# A nanobody against a Vibrio peptidyl-prolyl cis-trans isomerase

The binder covers a hydrophobic pocket on a Vibrio peptidyl-prolyl cis-trans isomerase, together with the strands, short helices and loops around it. Aromatic and aliphatic side chains line the pocket, while the rim offers polar groups and exposed backbone. The binder is a 126-residue nanobody that reaches in with CDR3 and rests CDR1 and CDR2 on the rim.

Target sequence: MKVHYHGELLDGTVFDSSVERGEPISFGLNQVIKGWQEGVQLMVVGEKTRFYIPSNLGYGKNGTGPIPPSAVLIFDVELLAIE

Starting nanobody: EVQLVESGGGLVQPGGSLRLSCAASGRTSRINVMAWFRQAPGQEREFVAGIRWSDGSTLYADSVRGRFTNSRDNSKNTLYLQMNSLRAEDTAVYYCAALSHMMIVDYTPASFYNYWGQGTLVTVSS

A model of the two together, with the target as the first chain:
Amino acid sequence: MKVHYHGELLDGTVFDSSVERGEPISFGLNQVIKGWQEGVQLMVVGEKTRFYIPSNLGYGKNGTGPIPPSAVLIFDVELLAIE
Amino acid sequence: EVQLVESGGGLVQPGGSLRLSCAASGRTSRINVMAWFRQAPGQEREFVAGIRWSDGSTLYADSVRGRFTNSRDNSKNTLYLQMNSLRAEDTAVYYCAALSHMMIVDYTPASFYNYWGQGTLVTVSS
Repeated sequence: MKVHYHGELLDGTVFDSSVERGEPISFGLNQVIKGWQEGVQLMVVGEKTRFYIPSNLGYGKNGTGPIPPSAVLIFDVELLAIE
Repeated sequence: EVQLVESGGGLVQPGGSLRLSCAASGRTSRINVMAWFRQAPGQEREFVAGIRWSDGSTLYADSVRGRFTNSRDNSKNTLYLQMNSLRAEDTAVYYCAALSHMMIVDYTPASFYNYWGQGTLVTVSS
């Protein structure tokens, strides 16, 4: 699957964005966090969807990098292609 | 952006050891994973060892498990690869790479890595 995405915390802090970099990412569903596996597999090409991902479907109590422990993740995802 | 500079490569005899370093600078707060890849002549880049920046957990390619140790310093801006029991087949250019995509959990594919160093040559020969 090929997407553009934009990720924020609930307070609006941007932790990651392919849109800001201008380059989409291609991935297999088994290569991403559980919240993406559940949400993105339901999308159709051309769809834009906002996901609210609870921490147990993301990085849990540990967080990662800019993502604090127990954070809810907001992802805006646009499905560009199924590869 | 993120800049990566490798050092520590060289010529070593079989059974010897080397320690590679990778200094990261720039916008390092968004790094998810740092990893070492290697490329022998005529081969594609292959994953060697990775470390998830948040918790320090590590992953090794089967070919290096038990011989190589990936680690970072307490500042979290420098990645080290301790290579022990080196073999001729370990001869390659070793690349430091950084991955900033925060949804990726399977980080062994080189295509997920946003930033790459210039490489440091390791030659294992008599």

Numbering runs sequentially along each chain and follows no antibody scheme. All structures and binding changes here come from computational prediction, and none is measured. Each candidate adds swaps, always in the binder, to the incumbent, the best design up to that point.

## CDR1 and the tip of CDR3

The p.Arg30Met and p.Met102Asn candidate is predicted to bind far less tightly than the incumbent. In the starting design, the binder's Arg30 forms a salt bridge with target Glu20 and hydrogen-bonds to the backbone of target Val14. Its Met102 nestles against target Phe15, Asp16, Pro66 and Ile67. The candidate has no reliable pose, but removing a charge and putting a short amide in a largely greasy niche are both plausible costs.

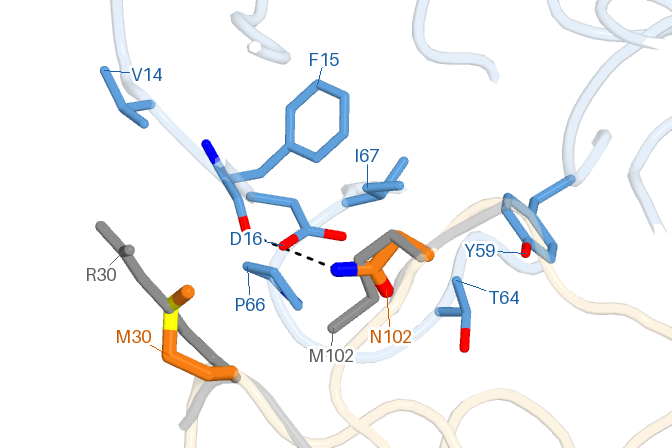
The p.Met102Asn and p.Arg30Met swaps near target Val14, Phe15, Asp16, Pro66 and Ile67, with old side chains gray, new ones orange and target residues blue. Each close-up shows one of several predicted models, with close polar atoms joined by dashes; a bond that most other predictions lack is treated as absent in the text.

In silico, p.Ser54Met with p.Val105Gly should lower affinity. The binder's Ser54 hydrogen-bonds to target Thr64, and its Val105 lies against target Gln31, Val32 and Ile33. Methionine lacks the hydroxyl, while glycine removes a side chain and may loosen the loop. With the candidate's placement uncertain, either could be responsible.

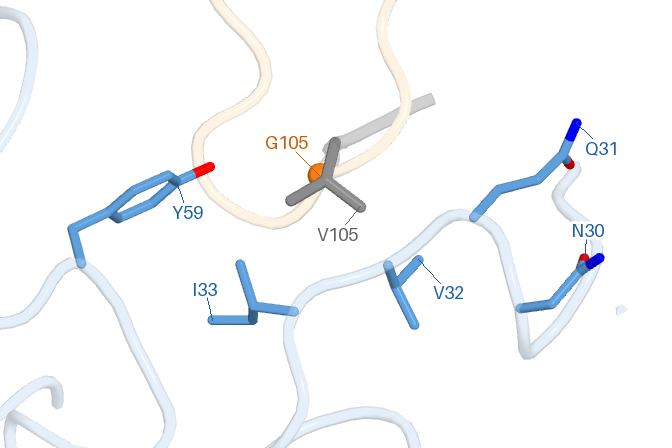
The p.Val105Gly swap beside target Gln31, Val32 and Ile33.

A quick pass on p.Arg30Gln with p.Asp106Phe suggests that the pair badly hurts predicted binding. Glutamine cannot reproduce the salt bridge from binder Arg30 to target Glu20. Binder Asp106 rests on target Gln31 and bonds to it backbone to backbone, an arrangement that a bulky ring might disturb. No dependable pose is available to check this.

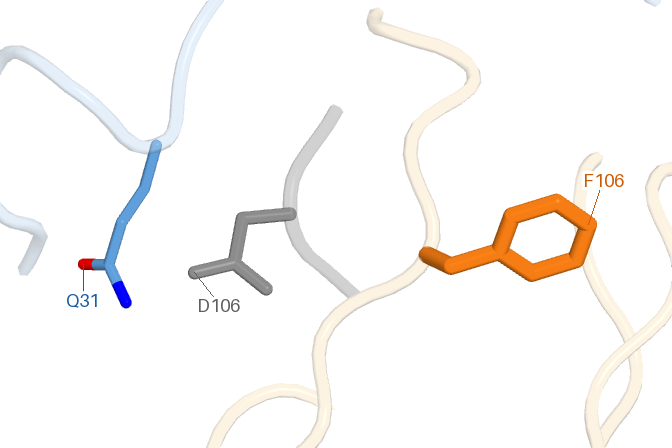
The p.Asp106Phe swap beside target Gln31, with the variant laid onto the earlier design's pose.

Think of p.His101Phe with p.Asp106Asn as a large downgrade to predicted binding. The binder's His101 hydrogen-bonds to target Tyr5 and Arg21 and leans on target Ile25. Phenylalanine keeps a ring but has no polar atoms for those bonds, and asparagine removes the charge at binder position 106. The complex is too uncertain to show which matters more.

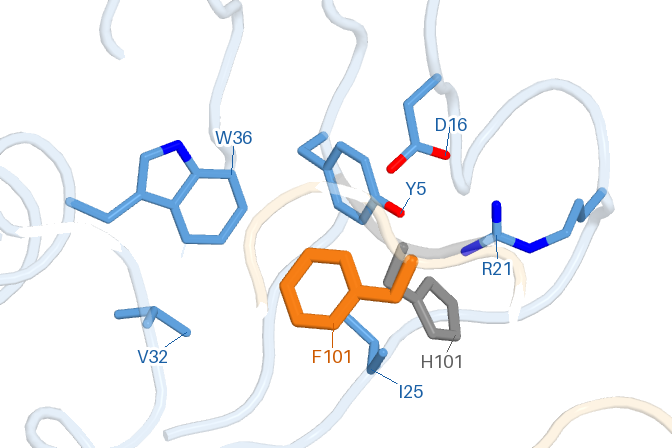
The p.His101Phe swap among target Tyr5, Arg21 and Ile25.

## CDR2 and the pocket's edge

With the incumbent as the baseline, p.Ser54Arg with p.Val105Thr leaves predicted affinity about level, so the starting design stays. Binder Arg54 trades serine's hydrogen bond to target Thr64 for bonds to the backbone of target Asn62, Gly65 and Ile67. Binder Thr105, similar in shape to valine, still touches target Val32 and Ile33 and adds a hydrogen bond to the backbone of target Gln31. The extra polar contacts bring no net gain, perhaps because water serves these groups equally well.

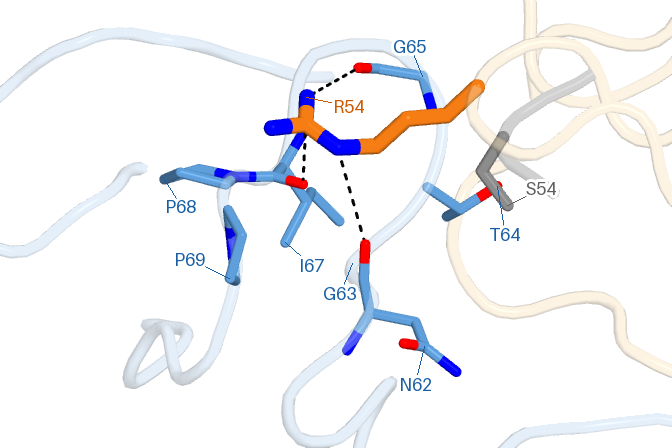
The p.Ser54Arg swap along target Asn62, Thr64, Gly65 and Ile67.

The bottom line on p.Asp106Asn with p.Asn114Trp is poorer predicted binding. The binder's Asn114 only grazes target Arg21, so little direct contact is at stake there, though tryptophan needs much more room. Binder position 106 again loses its charge next to target Gln31. No trustworthy pose emerges, but the repeated loss hints that aspartate matters, possibly for the loop's shape.

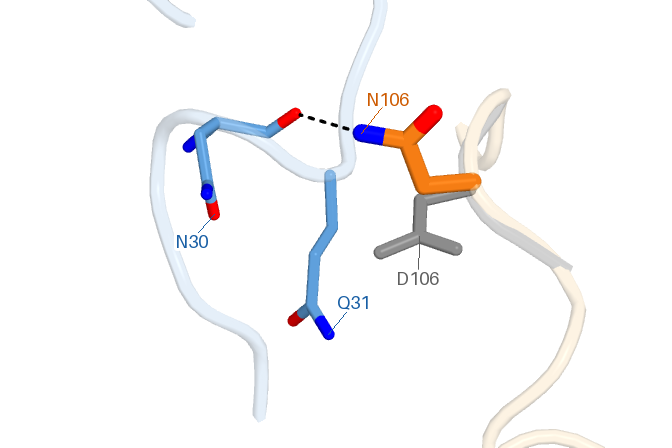
The p.Asp106Asn swap next to target Asn30 and Gln31.

The p.Asn32Tyr and p.Val105Ile candidate is expected to bind less tightly than the incumbent. The binder's Asn32 hydrogen-bonds to target Thr64, and the much longer tyrosine is unlikely to keep that geometry. Isoleucine is a modest enlargement of binder Val105, beside target Val32 and Ile33. The tyrosine is the more drastic change, but the unresolved pose leaves the cause open.

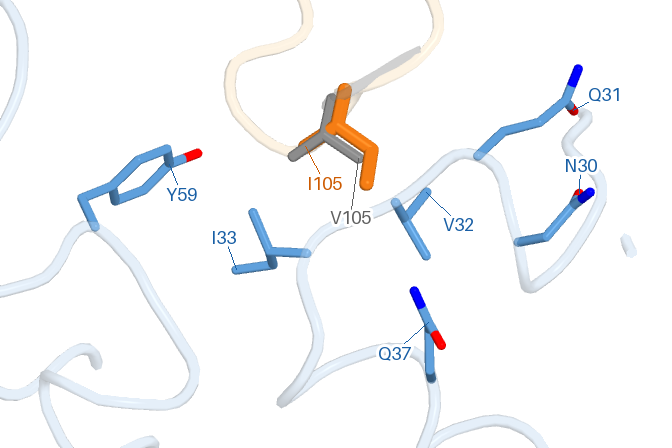
The p.Val105Ile swap near target Gln31, Val32, Ile33 and Tyr59.

In silico, p.Ser54Tyr with p.Met103Leu should reduce affinity. Binder Tyr54 lies over target Thr64, Gly65 and Pro66 without serine's hydrogen bond. In the pocket, binder Leu103 keeps methionine's contacts with target Tyr5, Val32 and Trp36 and its backbone bond to target Ile33, but no longer packs against that residue. Next door, binder Met102 loses target Phe15 and Ile67, which suggests that the loop tip seats less well.

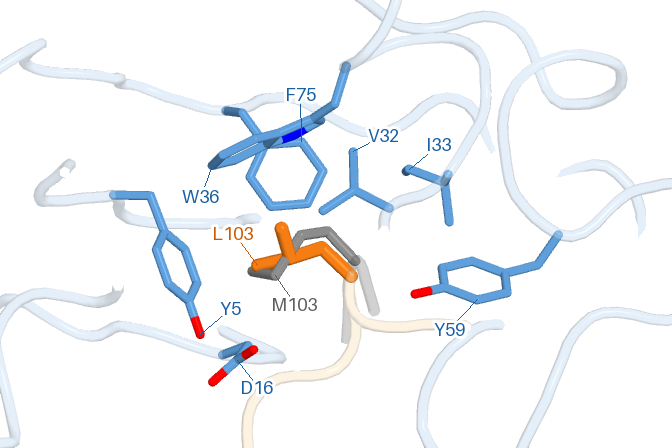
The p.Met103Leu swap among target Tyr5, Val32, Ile33 and Trp36.

At a quick pass, p.Ser29Gln with p.Ser54Asn seems neutral for predicted binding and is not kept. Binder position 29 only brushes target Gly65 and Pro66 with either side chain. Binder Asn54 replaces the hydrogen bond to target Thr64 with bonds to the backbone of target Asn62 and Gly63. As with arginine, a polar side chain appears able to find alternative partners along this loop.

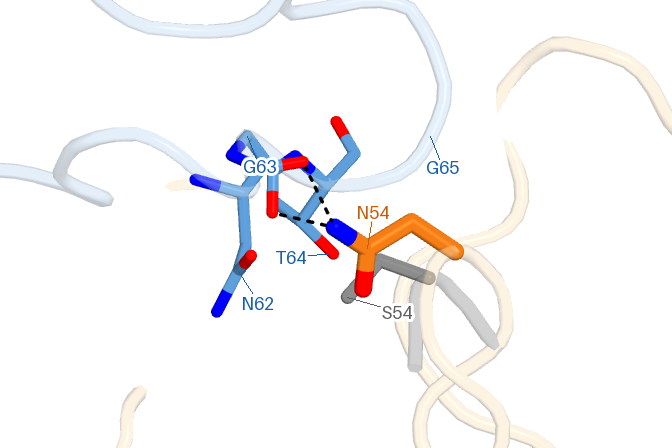
The p.Ser54Asn swap beside target Asn62, Gly63 and Thr64.

## The flanks of the site

Think of p.His101Trp with p.Asn114Ser as roughly neutral for modelled binding, which leaves the incumbent in place. Binder Trp101 stays against target Ile25 but gives up histidine's hydrogen bonds to target Tyr5 and Arg21. Binder Ser114 makes no lasting contact, and binder Phe112 slips off target Ile25. The histidine's bonds thus look dispensable here, so their loss alone may not explain the earlier phenylalanine result.

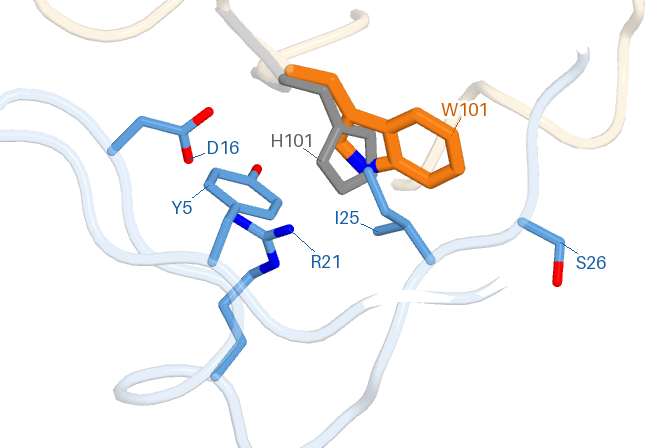
The p.His101Trp swap near target Tyr5, Arg21 and Ile25.

With the incumbent as the baseline, p.Asp55Gln with p.Ser111Lys raises predicted affinity, and this candidate becomes the incumbent. Neither original residue holds a steady contact. Binder Gln55 now rests on target Asn62 and hydrogen-bonds to the backbone of target Gly63, while binder Lys111 just skims target Ser26. Binder Ser54 also gains a bond to the backbone of target Gly65, though binder Val105 stops packing against target Gln31. A longer, neutral amide gripping the loop is a plausible explanation, but the swaps are not tested separately.

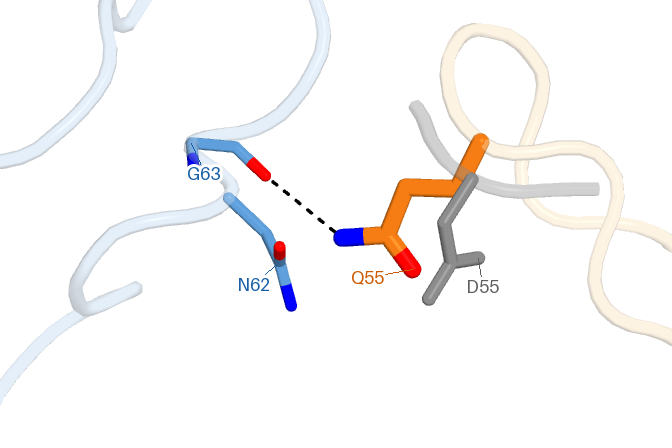
The p.Asp55Gln swap beside target Asn62 and Gly63.

The bottom line on p.Lys111Ser with p.Phe112Trp is much poorer predicted binding. Restoring serine removes the light touch on target Ser26. Binder Trp112 keeps phenylalanine's contacts with target Phe27 and Gln31 but loses target Ile25, as do binder His101 and Ile104. Binder Asp106 also drops a hydrogen bond to target Gln31. The larger ring may pry this side of CDR3 away, although the lost lysine could contribute.

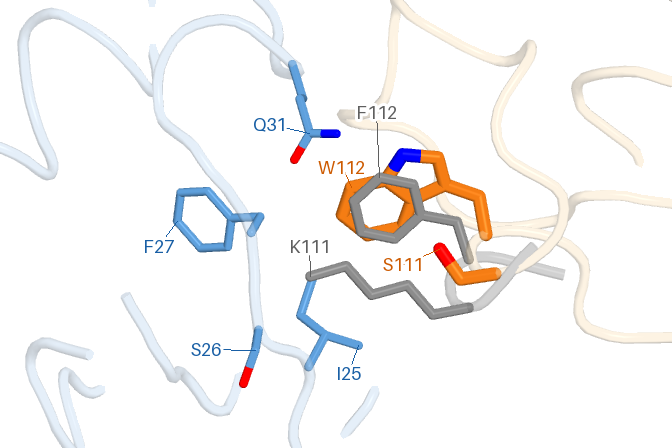
The p.Phe112Trp and p.Lys111Ser swaps near target Ile25, Ser26, Phe27 and Gln31.

## CDR3 in and around the pocket

The p.Val105Ser and p.Asp106Gly candidate is predicted to bind less tightly than the incumbent. Binder Ser105 stays against target Val32 and Ile33 and adds hydrogen bonds to the backbone of target Gln31 and Val32. Binder Gly106, however, all but leaves target Gln31, losing aspartate's packing and hydrogen bonds. The salt bridge from binder Arg30 to target Glu20 also goes. A more flexible loop with less side-chain surface may outweigh the new bonds.

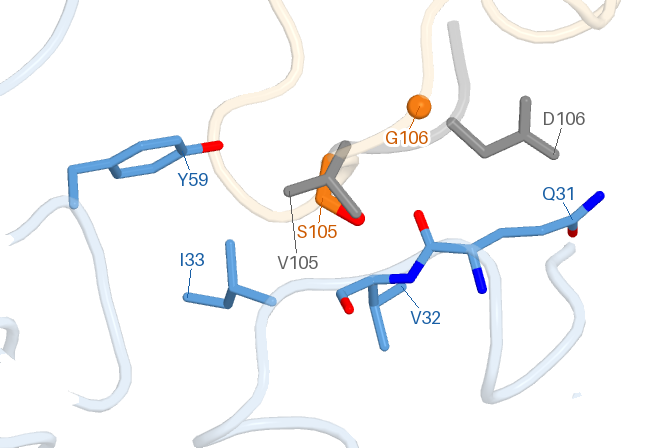
The p.Val105Ser and p.Asp106Gly swaps along target Gln31, Val32 and Ile33.

In silico, p.Gln55Asp with p.Met103Leu should lower affinity sharply. Back as aspartate, binder position 55 hardly reaches target Asn62 and loses its bond to target Gly63, while binder Ser54 shifts its backbone partner from target Gly65 to Gly63. Binder Leu103 picks up target Phe27 but again stops packing against target Ile33. The result fits both a useful glutamine and a pocket that prefers flexible methionine to branched leucine.

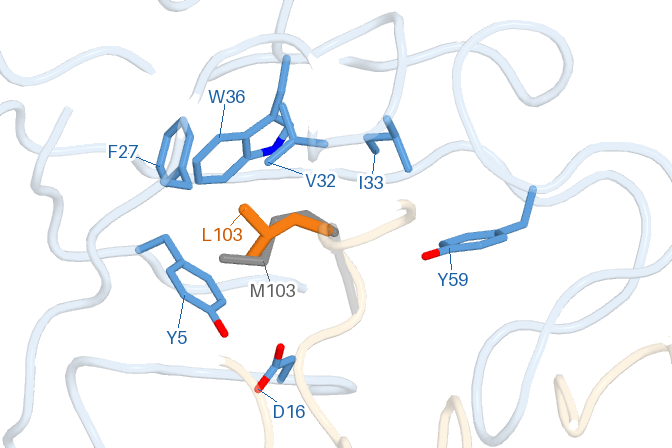
The p.Met103Leu swap among target Tyr5, Phe27, Val32, Ile33 and Trp36.

A quick pass on p.Asn32Asp with p.Met103Leu points to severe harm to predicted binding, and no credible pose results. Aspartate puts a charge where the binder's Asn32 hydrogen-bonds to target Thr64, and it cannot donate such a bond as the amide can. Leucine again replaces the methionine that fills the pocket by target Tyr5 and Trp36. It has now lost ground with three different partners, which implicates it without isolating it.

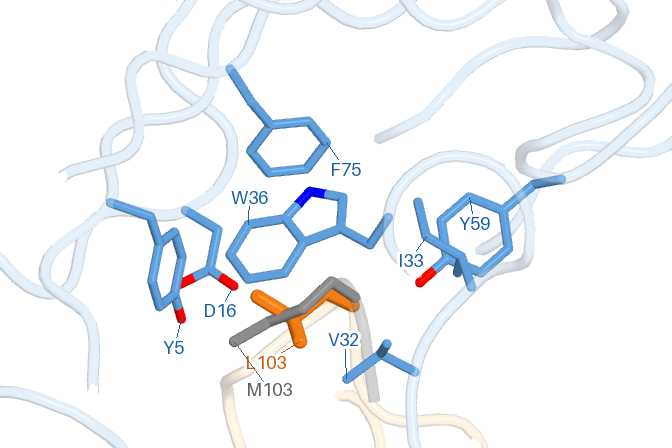
The p.Met103Leu swap near target Tyr5, Ile33, Trp36 and Phe75.

Think of p.Ser100Arg with p.Phe112Leu as a downgrade to predicted binding. Binder Ser100 makes only glancing contact with target Asp16 and Arg21, and arginine brings a like charge close to the latter. Binder Leu112 gives up the ring's packing on target Ile25, Phe27 and Gln31. Binder Arg30 loses its salt bridge, and binder Asn32 its bond to target Thr64. Repulsion and a poorly covered hydrophobic patch probably both contribute.

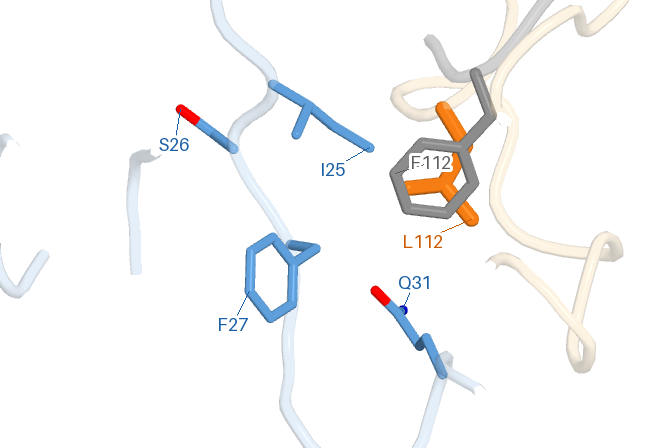
The p.Phe112Leu swap near target Ile25, Ser26, Phe27 and Gln31.

With the incumbent as the baseline, p.Ser100Leu with p.Val105Trp raises predicted affinity, and both swaps are kept. Binder Leu100 is uncharged and only grazes target Asp16. Binder Trp105 retains valine's backbone bond to target Gln31 and its packing on target Val32 and Ile33, then extends to target Tyr59. Binder Met103 gains target Phe27, while binder Asp106 loses a hydrogen bond to target Gln31. The indole's wider hydrophobic cover is the likelier source of the gain, though the leucine cannot be excluded.

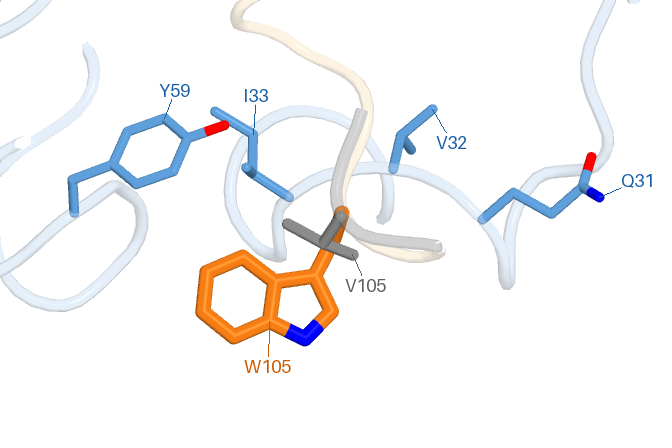
The p.Val105Trp swap against target Gln31, Val32, Ile33 and Tyr59.

## The interface as a whole

The best design carries p.Asp55Gln, p.Ser100Leu, p.Val105Trp and p.Ser111Lys. It is predicted to bind far better than the starting nanobody, with a confidently modelled interface.

Final nanobody: EVQLVESGGGLVQPGGSLRLSCAASGRTSRINVMAWFRQAPGQEREFVAGIRWSQGSTLYADSVRGRFTNSRDNSKNTLYLQMNSLRAEDTAVYYCAALLHMMIWDYTPAKFYNYWGQGTLVTVSS

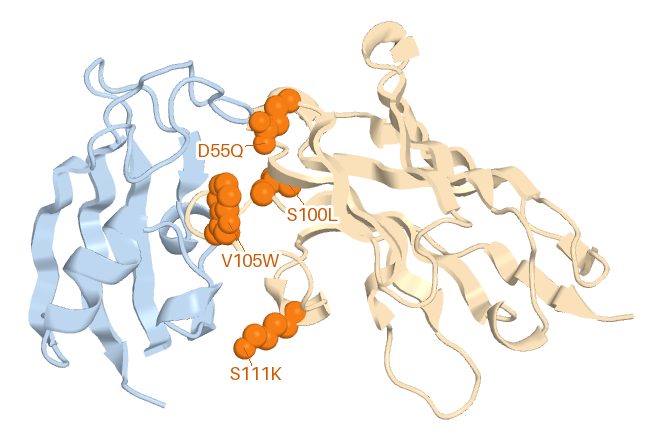
The final complex, with the target pale blue, the binder pale orange and the side chains that differ from the start as orange spheres.

The predictions favor a hydrophobic CDR3 tip secured by backbone hydrogen bonds. Binder Met102 covers target Phe15, Pro66 and Ile67, and binder Met103 sits among target Tyr5, Ile25, Phe27, Trp36 and Phe75. Binder Ile104 and an aromatic ring at 101 cover target Ile25. The favored design adds a large aromatic at binder position 105 to reach target Tyr59, and keeps Asp106 against target Gln31 and Phe112 against target Phe27.

On the rim, they favor hydrogen-bonding side chains facing the target loop from Asn62 to Gly65: binder Asn32, Gln55, and serine, asparagine or arginine at 54. Binder Arg30 also looks worth keeping, although in the final model it contacts target Val14 and Phe15 without the salt bridge.

Because every swap comes paired with another, the cautions are inferences. The predictions disfavor leucine at binder position 103, asparagine at 102, glycine at 105 or 106, a positive charge at 100 beside target Arg21, methionine or tyrosine at 54, and the replacements tried for binder Arg30, Asn32, Asp106 and Phe112.